The binder covers a largely greasy patch on a UTRA domain-containing protein from Caldibacillus. The patch is built from the chain's first residues, neighboring strands and a leucine-bearing helix, with a few charged side chains at one edge and a loop that offers backbone hydrogen-bonding groups. The binder is an antibody Fv, a heavy and a light variable domain.

Target: LYLGIHYGFSLVVVQEYLEQDLGLKISFAKKEFFVDETTAEDRMFLDLQDDKHIVVVKNYVYLDNANLFQYTESRHRLDKFRFVDFARRGH
Starting design: VH: QVHLEESGGGLVKPGGSLRLSCVASGFTSRFGAMSWIRQAPGKGLEWLSYIIGRIDYTSNADSMKGRFTISRDNARSSLYLQVHSLRVEDTAVYYCARQDSIHPPLTLELDHWGQGTLVTVSS VL: QSALTQPPSASGTPGQRVTISCSGSSSNIGAYGAHWYQQLPGTAPKLLIYSNSNRPSGVPDRFSGSRSGTSASLAISGLRSEDEADYYCAALDIRTNQMVFGTGTKVTVL

Folding the sequences together gives this model.
């Protein structure tokens, strides 16, 4: 089980490597985005100035047996956060 | 200054319930895991469950499903184990233990243990 | 989930080397390695070795550990009377996120 908290960046996991080298089958992921109040830890690792809020991104990766394999959390200044997503139109 | 203290054990009749408590202090890890382990008289160690409080993640042994519930109170730095429908074979010393490592991946080396609390299930 | 397999006992005379095996699987010892605990009579267990071969502060260097494939080994060199205790291996399973202890080994100093 990988657990990580990151400030000002997101860690990209190379999914194919983990499946091949560890013999694991990843089934699905959940991403949560929300604005939260700052903590003392946030002020230690981010230059927040007078901001009282940050963006939190939580990423959960699950195996084919529905067990949690990876949890990552990234915490961002409001003015430094950008989310971009490209969705394919499937048939 | 790190410390774990269990409480809530005692004598109980079969079919009864108990709530075991573990108070933790002096720990600073962001991803610390708290565990319950038991040991029946003259037997080996049996892992029951753990919780990773930062993310509210719980793992339970298959043998404990349906009868035991792990929970925590972050404000009190406390871990609980609610035990229902107690049986004579649940007689054991129940230990609280903690992994205080922050290195991924989490491997659950239990570097701190409490003294244990005895649960005796007898008619 | 099955316990990790250990021999039920091991013995030696003072000064000898004693080894304890611990057999697991690819999803537990093979993935995350093993930890070792010492339990002296009447006391709580104590972490002796973590992640196969690392000693916590305060553990003498005559205790050593290793892993080969899905099996782990604890070695006690220079055996002393105070080493008479129960020893347990433990591992986390990467597939289930469940912890498992070994069956335990009683070490006797003759």
């Amino acid at each position: 089980l990988y657990l990580g908290i990151h400030y000002g960046f997101s860690l990209v996991v190379v999914q194919e490597y983990l499946e091949q080298d560890l013999g694991l089958k990843i089934s699905f992921a959940k991403k949560e985005f929300f604005v939260d109040e700052t903590t003392a830890e946030d002020r230690m690792f981010l230059d927040l100035q007078d901001d009282k809020h940050i963006v939190v991104v939580k990423n959960y990766v699950y195996l084919d047996n529905a067990n949690l394999f990876q949890y990552t959390e990234s915490r961002h200044r409001l003015d430094k956060f950008r989310f971009v997503d490209f969705a394919r139109r499937g048939h | 200054q790190v410390h774990l203290e269990e409480s809530g054990g005692g004598l109980v009749k079969p079919g009864g319930s108990l709530r075991l408590s573990c108070v933790a202090s002096g720990f600073t890890s962001r991803f610390g895991a708290m565990s319950w382990i038991r040991q029946a008289p003259g037997k080996g160690l049996e892992w029951l469950s753990y919780i990773i409080g930062r993310i509210d993640y719980t793992s339970n042994a298959d043998s404990m499903k349906g009868r035991f519930t792990i929970s925590r109170d972050n404000a009190r730095s406390s871990l609980y184990l609610q035990v229902h429908s107690l049986r004579v074979e649940d007689t054991a010393v129940y230990y609280c233990a903690r992994q205080d490592s922050i290195h991924p991946p989490l491997t659950l080396e239990l570097d701190h243990w409490g003294q244990g609390t005895l649960v005796t299930v007898s008619s | 989930q099955s316990a990790l397999t250990q021999p039920p006992s091991a013995s030696g005379t003072p000064g000898q080397r004693v080894t304890i095996s611990c057999s697991g699987s690819s999803s537990n010892i093979g993935a995350y390695g093993a930890h070792w605990y010492q339990q002296l009579p009447g006391t709580a267990p104590k972490l002796l070795i973590y992640s196969n071969s690392n000693r916590p502060s305060g553990v003498p260097d005559r205790f050593s550990g290793s892993r080969s494939g899905t099996s782990a080994s604890l070695a006690i060199s220079g055996l002393r009377s105070e080493d008479e205790a129960d020893y347990y291996c433990a591992a986390l399973d990467i597939r289930t996120n469940q912890m498992v202890f070994g069956t335990g080994t009683k070490v006797t100093v003759l």

Residues are numbered sequentially along each chain as shown, not by an antibody scheme. Every structure and verdict below is a prediction model's reading of the interface, not a laboratory result, and whether any of these designs really binds is unknown.

In the starting model, the heavy chain lay over target L1, Y2, L3, I5 and Y71. Its R30 and R54 faced the acids E41 and E73, with target R75 close by. The light chain reached target L24 and the loop at N65, N67 and L68. Swaps were tried on the parent, meaning the best-ranked design so far.

The first candidate carried two swaps in the first heavy CDR: R to Q at position 30 and F to I at position 31. R30 had formed a salt bridge with target E41, while F31 had packed against L3, G4, I5 and Y71. The candidate ranked about the same, so the parent stayed. Q30 hardly met E41, and I31 kept only L3 and I5. The lost charge pair and aromatic surface seemingly mattered little to the prediction.

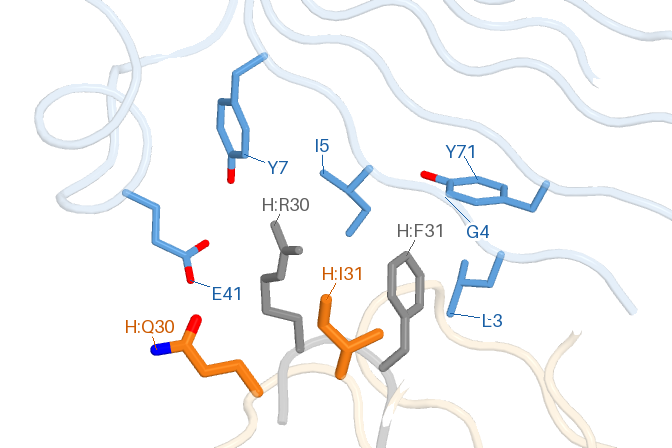
Heavy R to Q at position 30 and F to I at position 31, with old side chains gray, new ones orange, and target L3, G4, I5, Y7, E41 and Y71 blue. Only one of the repeated predictions is pictured each time, with dashes for its possible hydrogen bonds; the text follows the consensus of the predictions, so the two can differ.

Next came L to F at position 106 in the third heavy CDR, with L to Y at position 92 in the third light CDR. L106 had packed on target L3 and shared a backbone-to-backbone hydrogen bond with L1; L92 had no steady contact. This candidate ranked better and became the parent with both swaps. F106 kept the hydrogen bond and packed on L1 as well as L3, and Y92 also packed on L1. Larger aromatic side chains probably covered more of this greasy corner, though the two swaps were not separated.

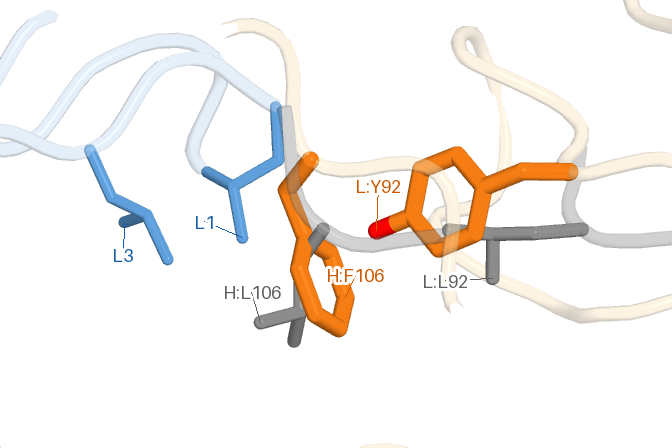
Heavy L to F at position 106 and light L to Y at position 92, beside target L1 and L3.

Another candidate took R to Y at position 54 in the second heavy CDR and T to H at position 96 in the third light CDR. R54 had packed on I5 and paired with E73, despite lying near the like-charged R75; T96 had only grazed N67. By the model, the candidate was less likely to bind, and the parent was kept. Y54 still reached I5 and hydrogen-bonded to E73, while H96 touched no more than T96 had. Losing arginine's positive charge beside E73 may have cost something, but H96 cannot be excluded.

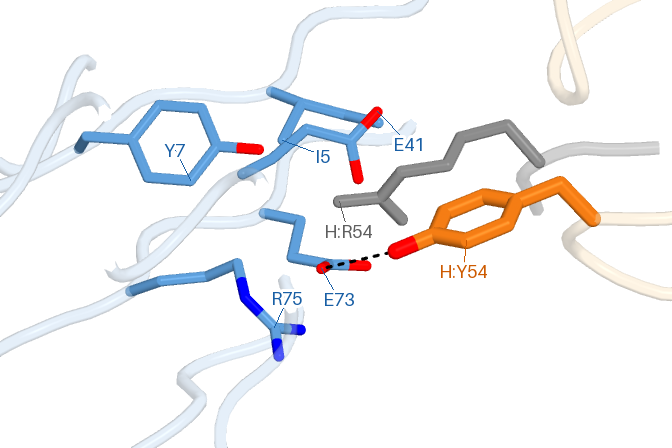
Heavy R to Y at position 54, near target I5, Y7, E41, E73 and R75.

Position 106 was then revisited with F to Y, alongside G to N at position 30 in the first light CDR. F106 had packed on L1 and L3; G30 had no steady contact. Predicted affinity decreased, and neither swap was carried forward. Y106 kept its backbone hydrogen bond and L3 but no longer packed on L1, and N30 only brushed L22. A polar hydroxyl may have suited the greasy corner poorly, with N30 a possible contributor.

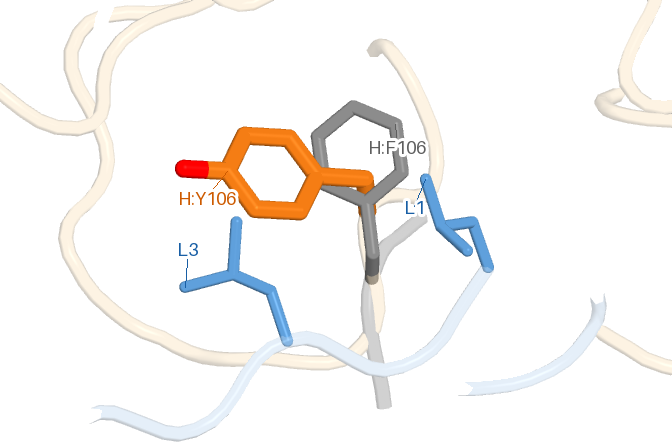
Heavy F to Y at position 106, with target L1 and L3.

A single swap followed, I to P at position 52 in the second heavy CDR, where I52 had made only light contact with L1 and L3. The candidate ranked far worse, and the parent stood. The model no longer placed the binder with confidence. So slight a contact seems too little to explain so large a drop; proline's restriction of the backbone is a likelier cause.

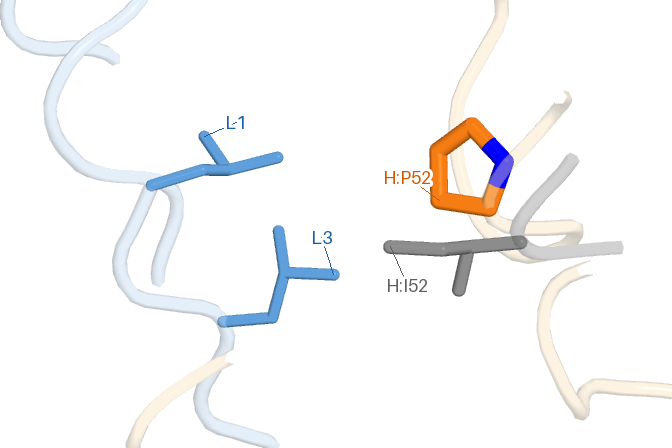
Heavy I to P at position 52, with target L1 and L3.

In the third light CDR, I to K at position 94 was tried alone. I94 had packed on L24. Predicted affinity decreased sharply, leaving the parent unchanged, and again no reliable placement emerged. A positive charge was probably a poor match for a pocket lined with leucines.

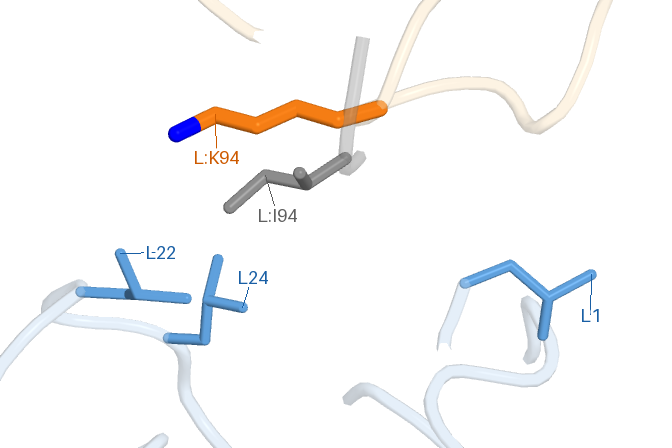
Light I to K at position 94, near target L1, L22 and L24.

Y to W at position 32 in the first light CDR was another lone swap. Y32 had packed on L18 of the target's helix. The model gave the candidate about the same rank, so Y32 remained. W32 packed on L22 instead, and light R95 lost its packing on L24. Both side chains are large and aromatic, which may be why one could stand in for the other.

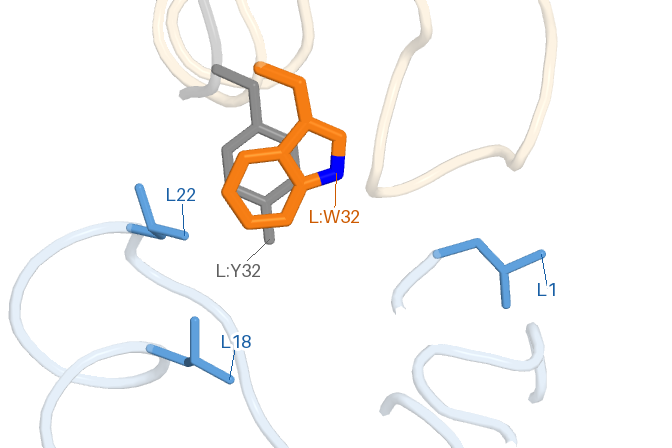
Light Y to W at position 32, with target L1, L18 and L22.

Two heavy swaps came together next: R to H at position 54 and P to Q at position 104. R54 still packed on I5 and paired with E73, and P104 packed on Y2. The candidate ranked worse and was set aside. H54 made only weak contacts, whereas Q104 gained L3 and a side-chain hydrogen bond to its backbone. Histidine's weaker positive charge may have served E73 less well, though the pairing leaves Q104's effect open.

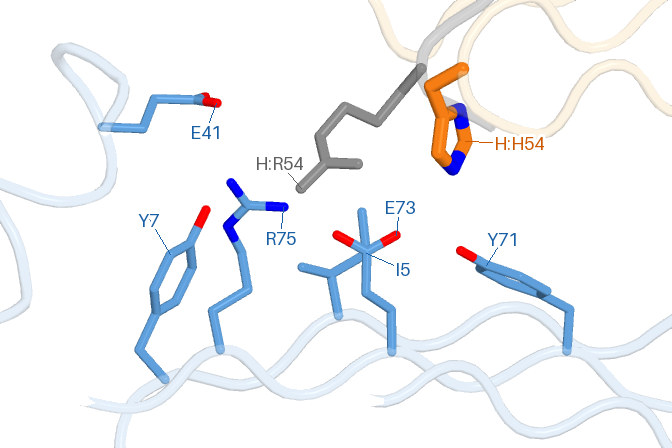
Heavy R to H at position 54, near target I5, Y7, E41, Y71, E73 and R75.

The heavy chain then took F to Y at position 31 and S to Y at position 101, the latter in the third CDR. F31 had packed on I5, while S101 had no steady target contact. No real change in rank resulted, and the parent stayed. Y31 kept I5 and added E41; Y101 still met nothing steadily. Keeping an aromatic ring at position 31 may explain the even result.

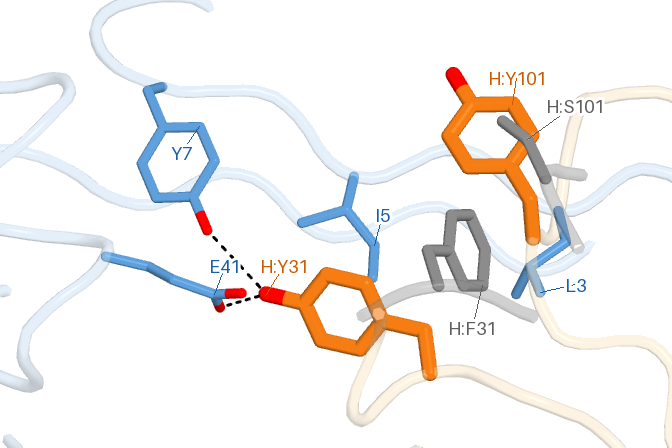
Heavy F to Y at position 31 and S to Y at position 101, with target L3, I5, Y7 and E41.

P to Q at position 105 in the third heavy CDR was paired with I to V at position 94 in the third light CDR. P105 had just grazed L1, and I94 had packed on L24. By the model, this candidate was more likely to bind, and both swaps entered the parent. Q105 touched L1 as lightly as before, V94 packed on L18, and neighboring heavy P104 gained a backbone-to-backbone hydrogen bond with L3. V94 stayed greasy while being smaller, which may have suited the leucines; the share due to Q105 is unknown.

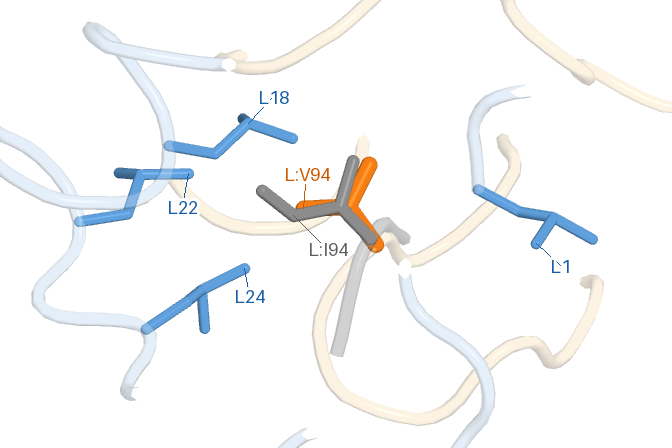
Light I to V at position 94, among target L1, L18, L22 and L24.

Two light swaps followed, Y to H at position 92 and R to D at position 95. Y92 had packed on L1. R95 had packed on L24, its side chain hydrogen-bonding to the backbone of L22 and its own backbone to N65 and N67. The candidate ranked worse, so neither was kept. H92 barely met L1; D95 held the N65 and N67 bonds but lost the one to L22. The shorter, acidic side chain could not replace arginine's reach, although H92 may also have contributed.

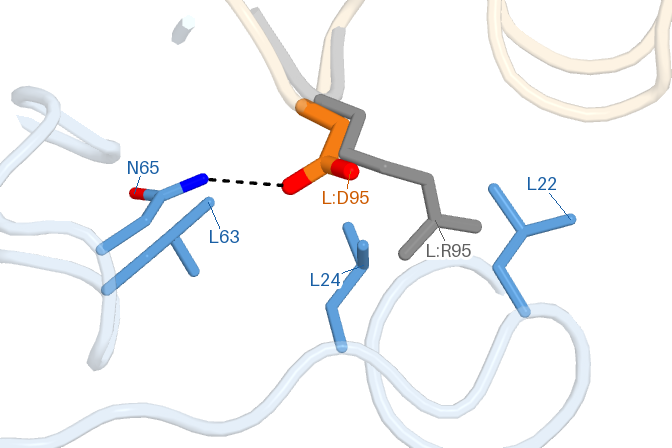
Light R to D at position 95, with target L22, L24, L63 and N65.

Heavy position 30 was tested alone with R to Y, replacing the residue that had formed a salt bridge with E41. The ranking was about level, and R30 stayed. Y30 packed on I5 and E73 and hydrogen-bonded to E73, while heavy R54 lost its packing on I5. New contacts may have offset the missing charge pair.

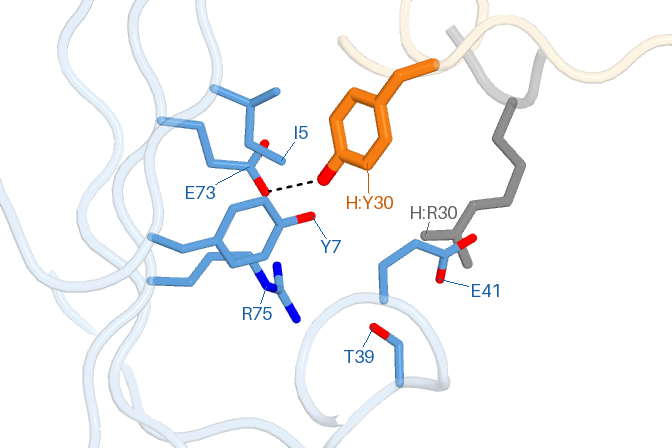
Heavy R to Y at position 30, near target I5, Y7, T39, E41, E73 and R75.

Heavy Y to F at position 57 came with P to I at position 104. Y57 had packed on L68; P104 had packed on Y2 and shared a backbone-to-backbone hydrogen bond with L3. Predicted affinity decreased, and the parent was retained. Yet both new residues kept those contacts, so the contacts do not explain the loss.

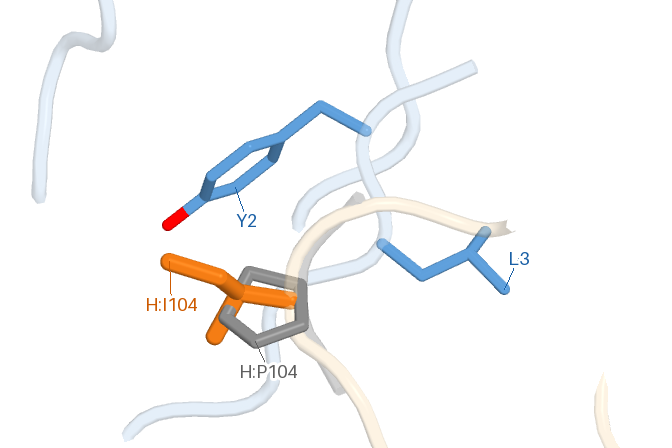
Heavy P to I at position 104, with target Y2 and L3.

The heavy chain next received I to K at position 55 and P to Y at position 104. I55 had packed on Y71, and P104 on Y2, with its backbone bonded to L3. This candidate ranked far worse and was dropped. The model could not settle on a placement. Lysine's charge was probably unwelcome where I55 had made greasy contact, but Y104 may share the blame.

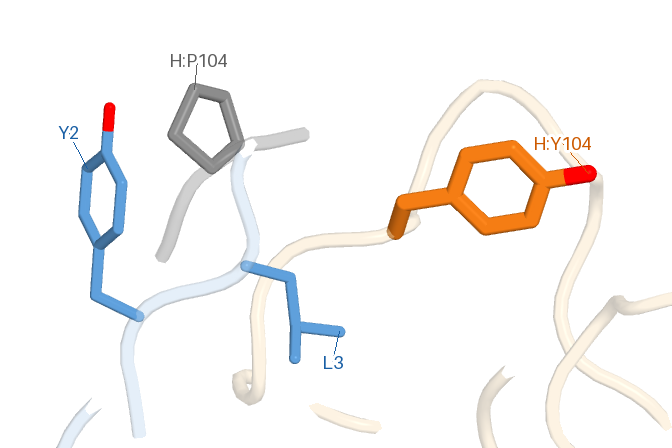
Heavy P to Y at position 104, laid onto the parent's pose, with target Y2 and L3.

F to T at heavy position 31 was joined by G to I at light position 30. F31 had packed on I5, and G30's backbone had hydrogen-bonded to Y17. The model saw little difference, so the parent stood. T31 still packed on I5, but I30 only skimmed Y17, and several neighboring contacts shifted. Gains and losses may have balanced.

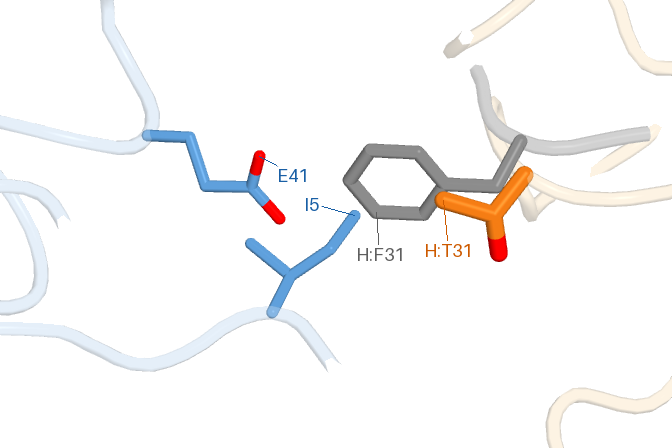
Heavy F to T at position 31, with target I5 and E41.

In the first light CDR, A to G at position 31 was made alone. A31 had lightly touched Y17, L18 and L22. The candidate ranked better and became the parent. G31 touched the same residues just as lightly, while heavy I52 packed on L3 and light Y32 hydrogen-bonded to the backbone of L1. Those two gains had also appeared in candidates that ranked worse, so they do not settle the reason; glycine's smaller size may have eased the fit.

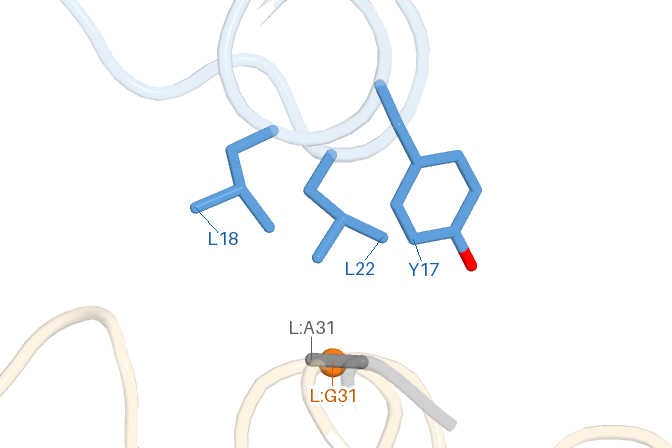
Light A to G at position 31, with target Y17, L18 and L22.

Light Y to V at position 92 and N to I at position 97 were then combined. Y92 had packed on L1, and N97's side chain had hydrogen-bonded to the backbone of L68. The candidate ranked far worse, and the parent held. V92 lost steady contact, while I97 packed on L1 without the L68 bond. Losing an aromatic side chain and a polar one probably hurt, in unknown proportion.

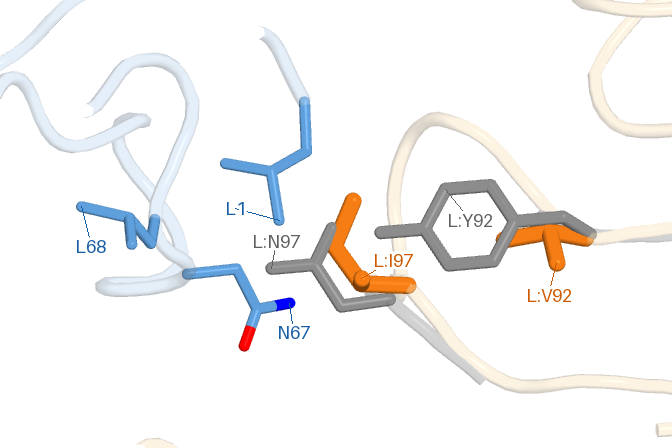
Light Y to V at position 92 and N to I at position 97, with target L1, N67 and L68.

The overall best was therefore the parent carrying heavy F106 and Q105 with light Y92, V94 and G31. It ranked far better than the starting design, with a confidently predicted interface.

Best design: VH: QVHLEESGGGLVKPGGSLRLSCVASGFTSRFGAMSWIRQAPGKGLEWLSYIIGRIDYTSNADSMKGRFTISRDNARSSLYLQVHSLRVEDTAVYYCARQDSIHPQFTLELDHWGQGTLVTVSS VL: QSALTQPPSASGTPGQRVTISCSGSSSNIGGYGAHWYQQLPGTAPKLLIYSNSNRPSGVPDRFSGSRSGTSASLAISGLRSEDEADYYCAAYDVRTNQMVFGTGTKVTVL

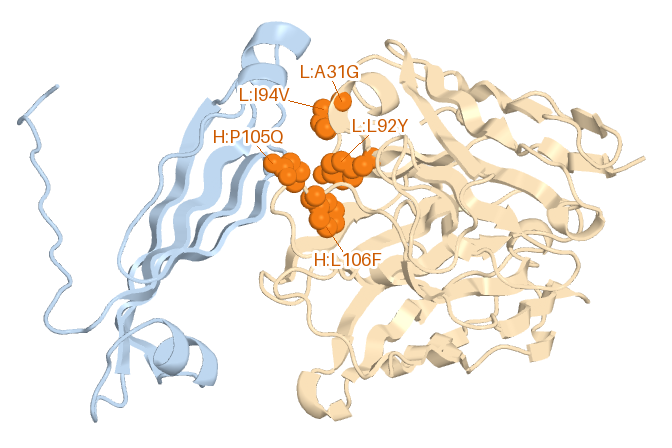
The whole complex, with the target pale blue, the binder pale orange, and side chains that differ from the start as orange spheres.

For this target, the predictions favored greasy and aromatic cover over L1 and L3, with phenylalanine at heavy 106 and tyrosine at light 92, though every test of these positions came in a pair. Light 94 wanted a greasy side chain: valine appeared in a better candidate, and lysine alone was strongly disfavored. Glycine at light 31 helped on its own.

Arginine at heavy 54, facing E73, was worth keeping, as both replacements accompanied losses. Light R95 and N97, which hydrogen-bond to the target's backbone, also looked worth keeping, with the same doubt about paired swaps. Heavy 30 and 31 were forgiving, and the salt bridge to E41 appeared dispensable. Light 32 accepted either tyrosine or tryptophan.

The clearest thing to avoid was proline at heavy 52. Lysine at heavy 55 and replacements of heavy P104 also looked risky, though none was tested alone. Contacts alone were an imperfect guide: some candidates kept or gained them and still ranked worse.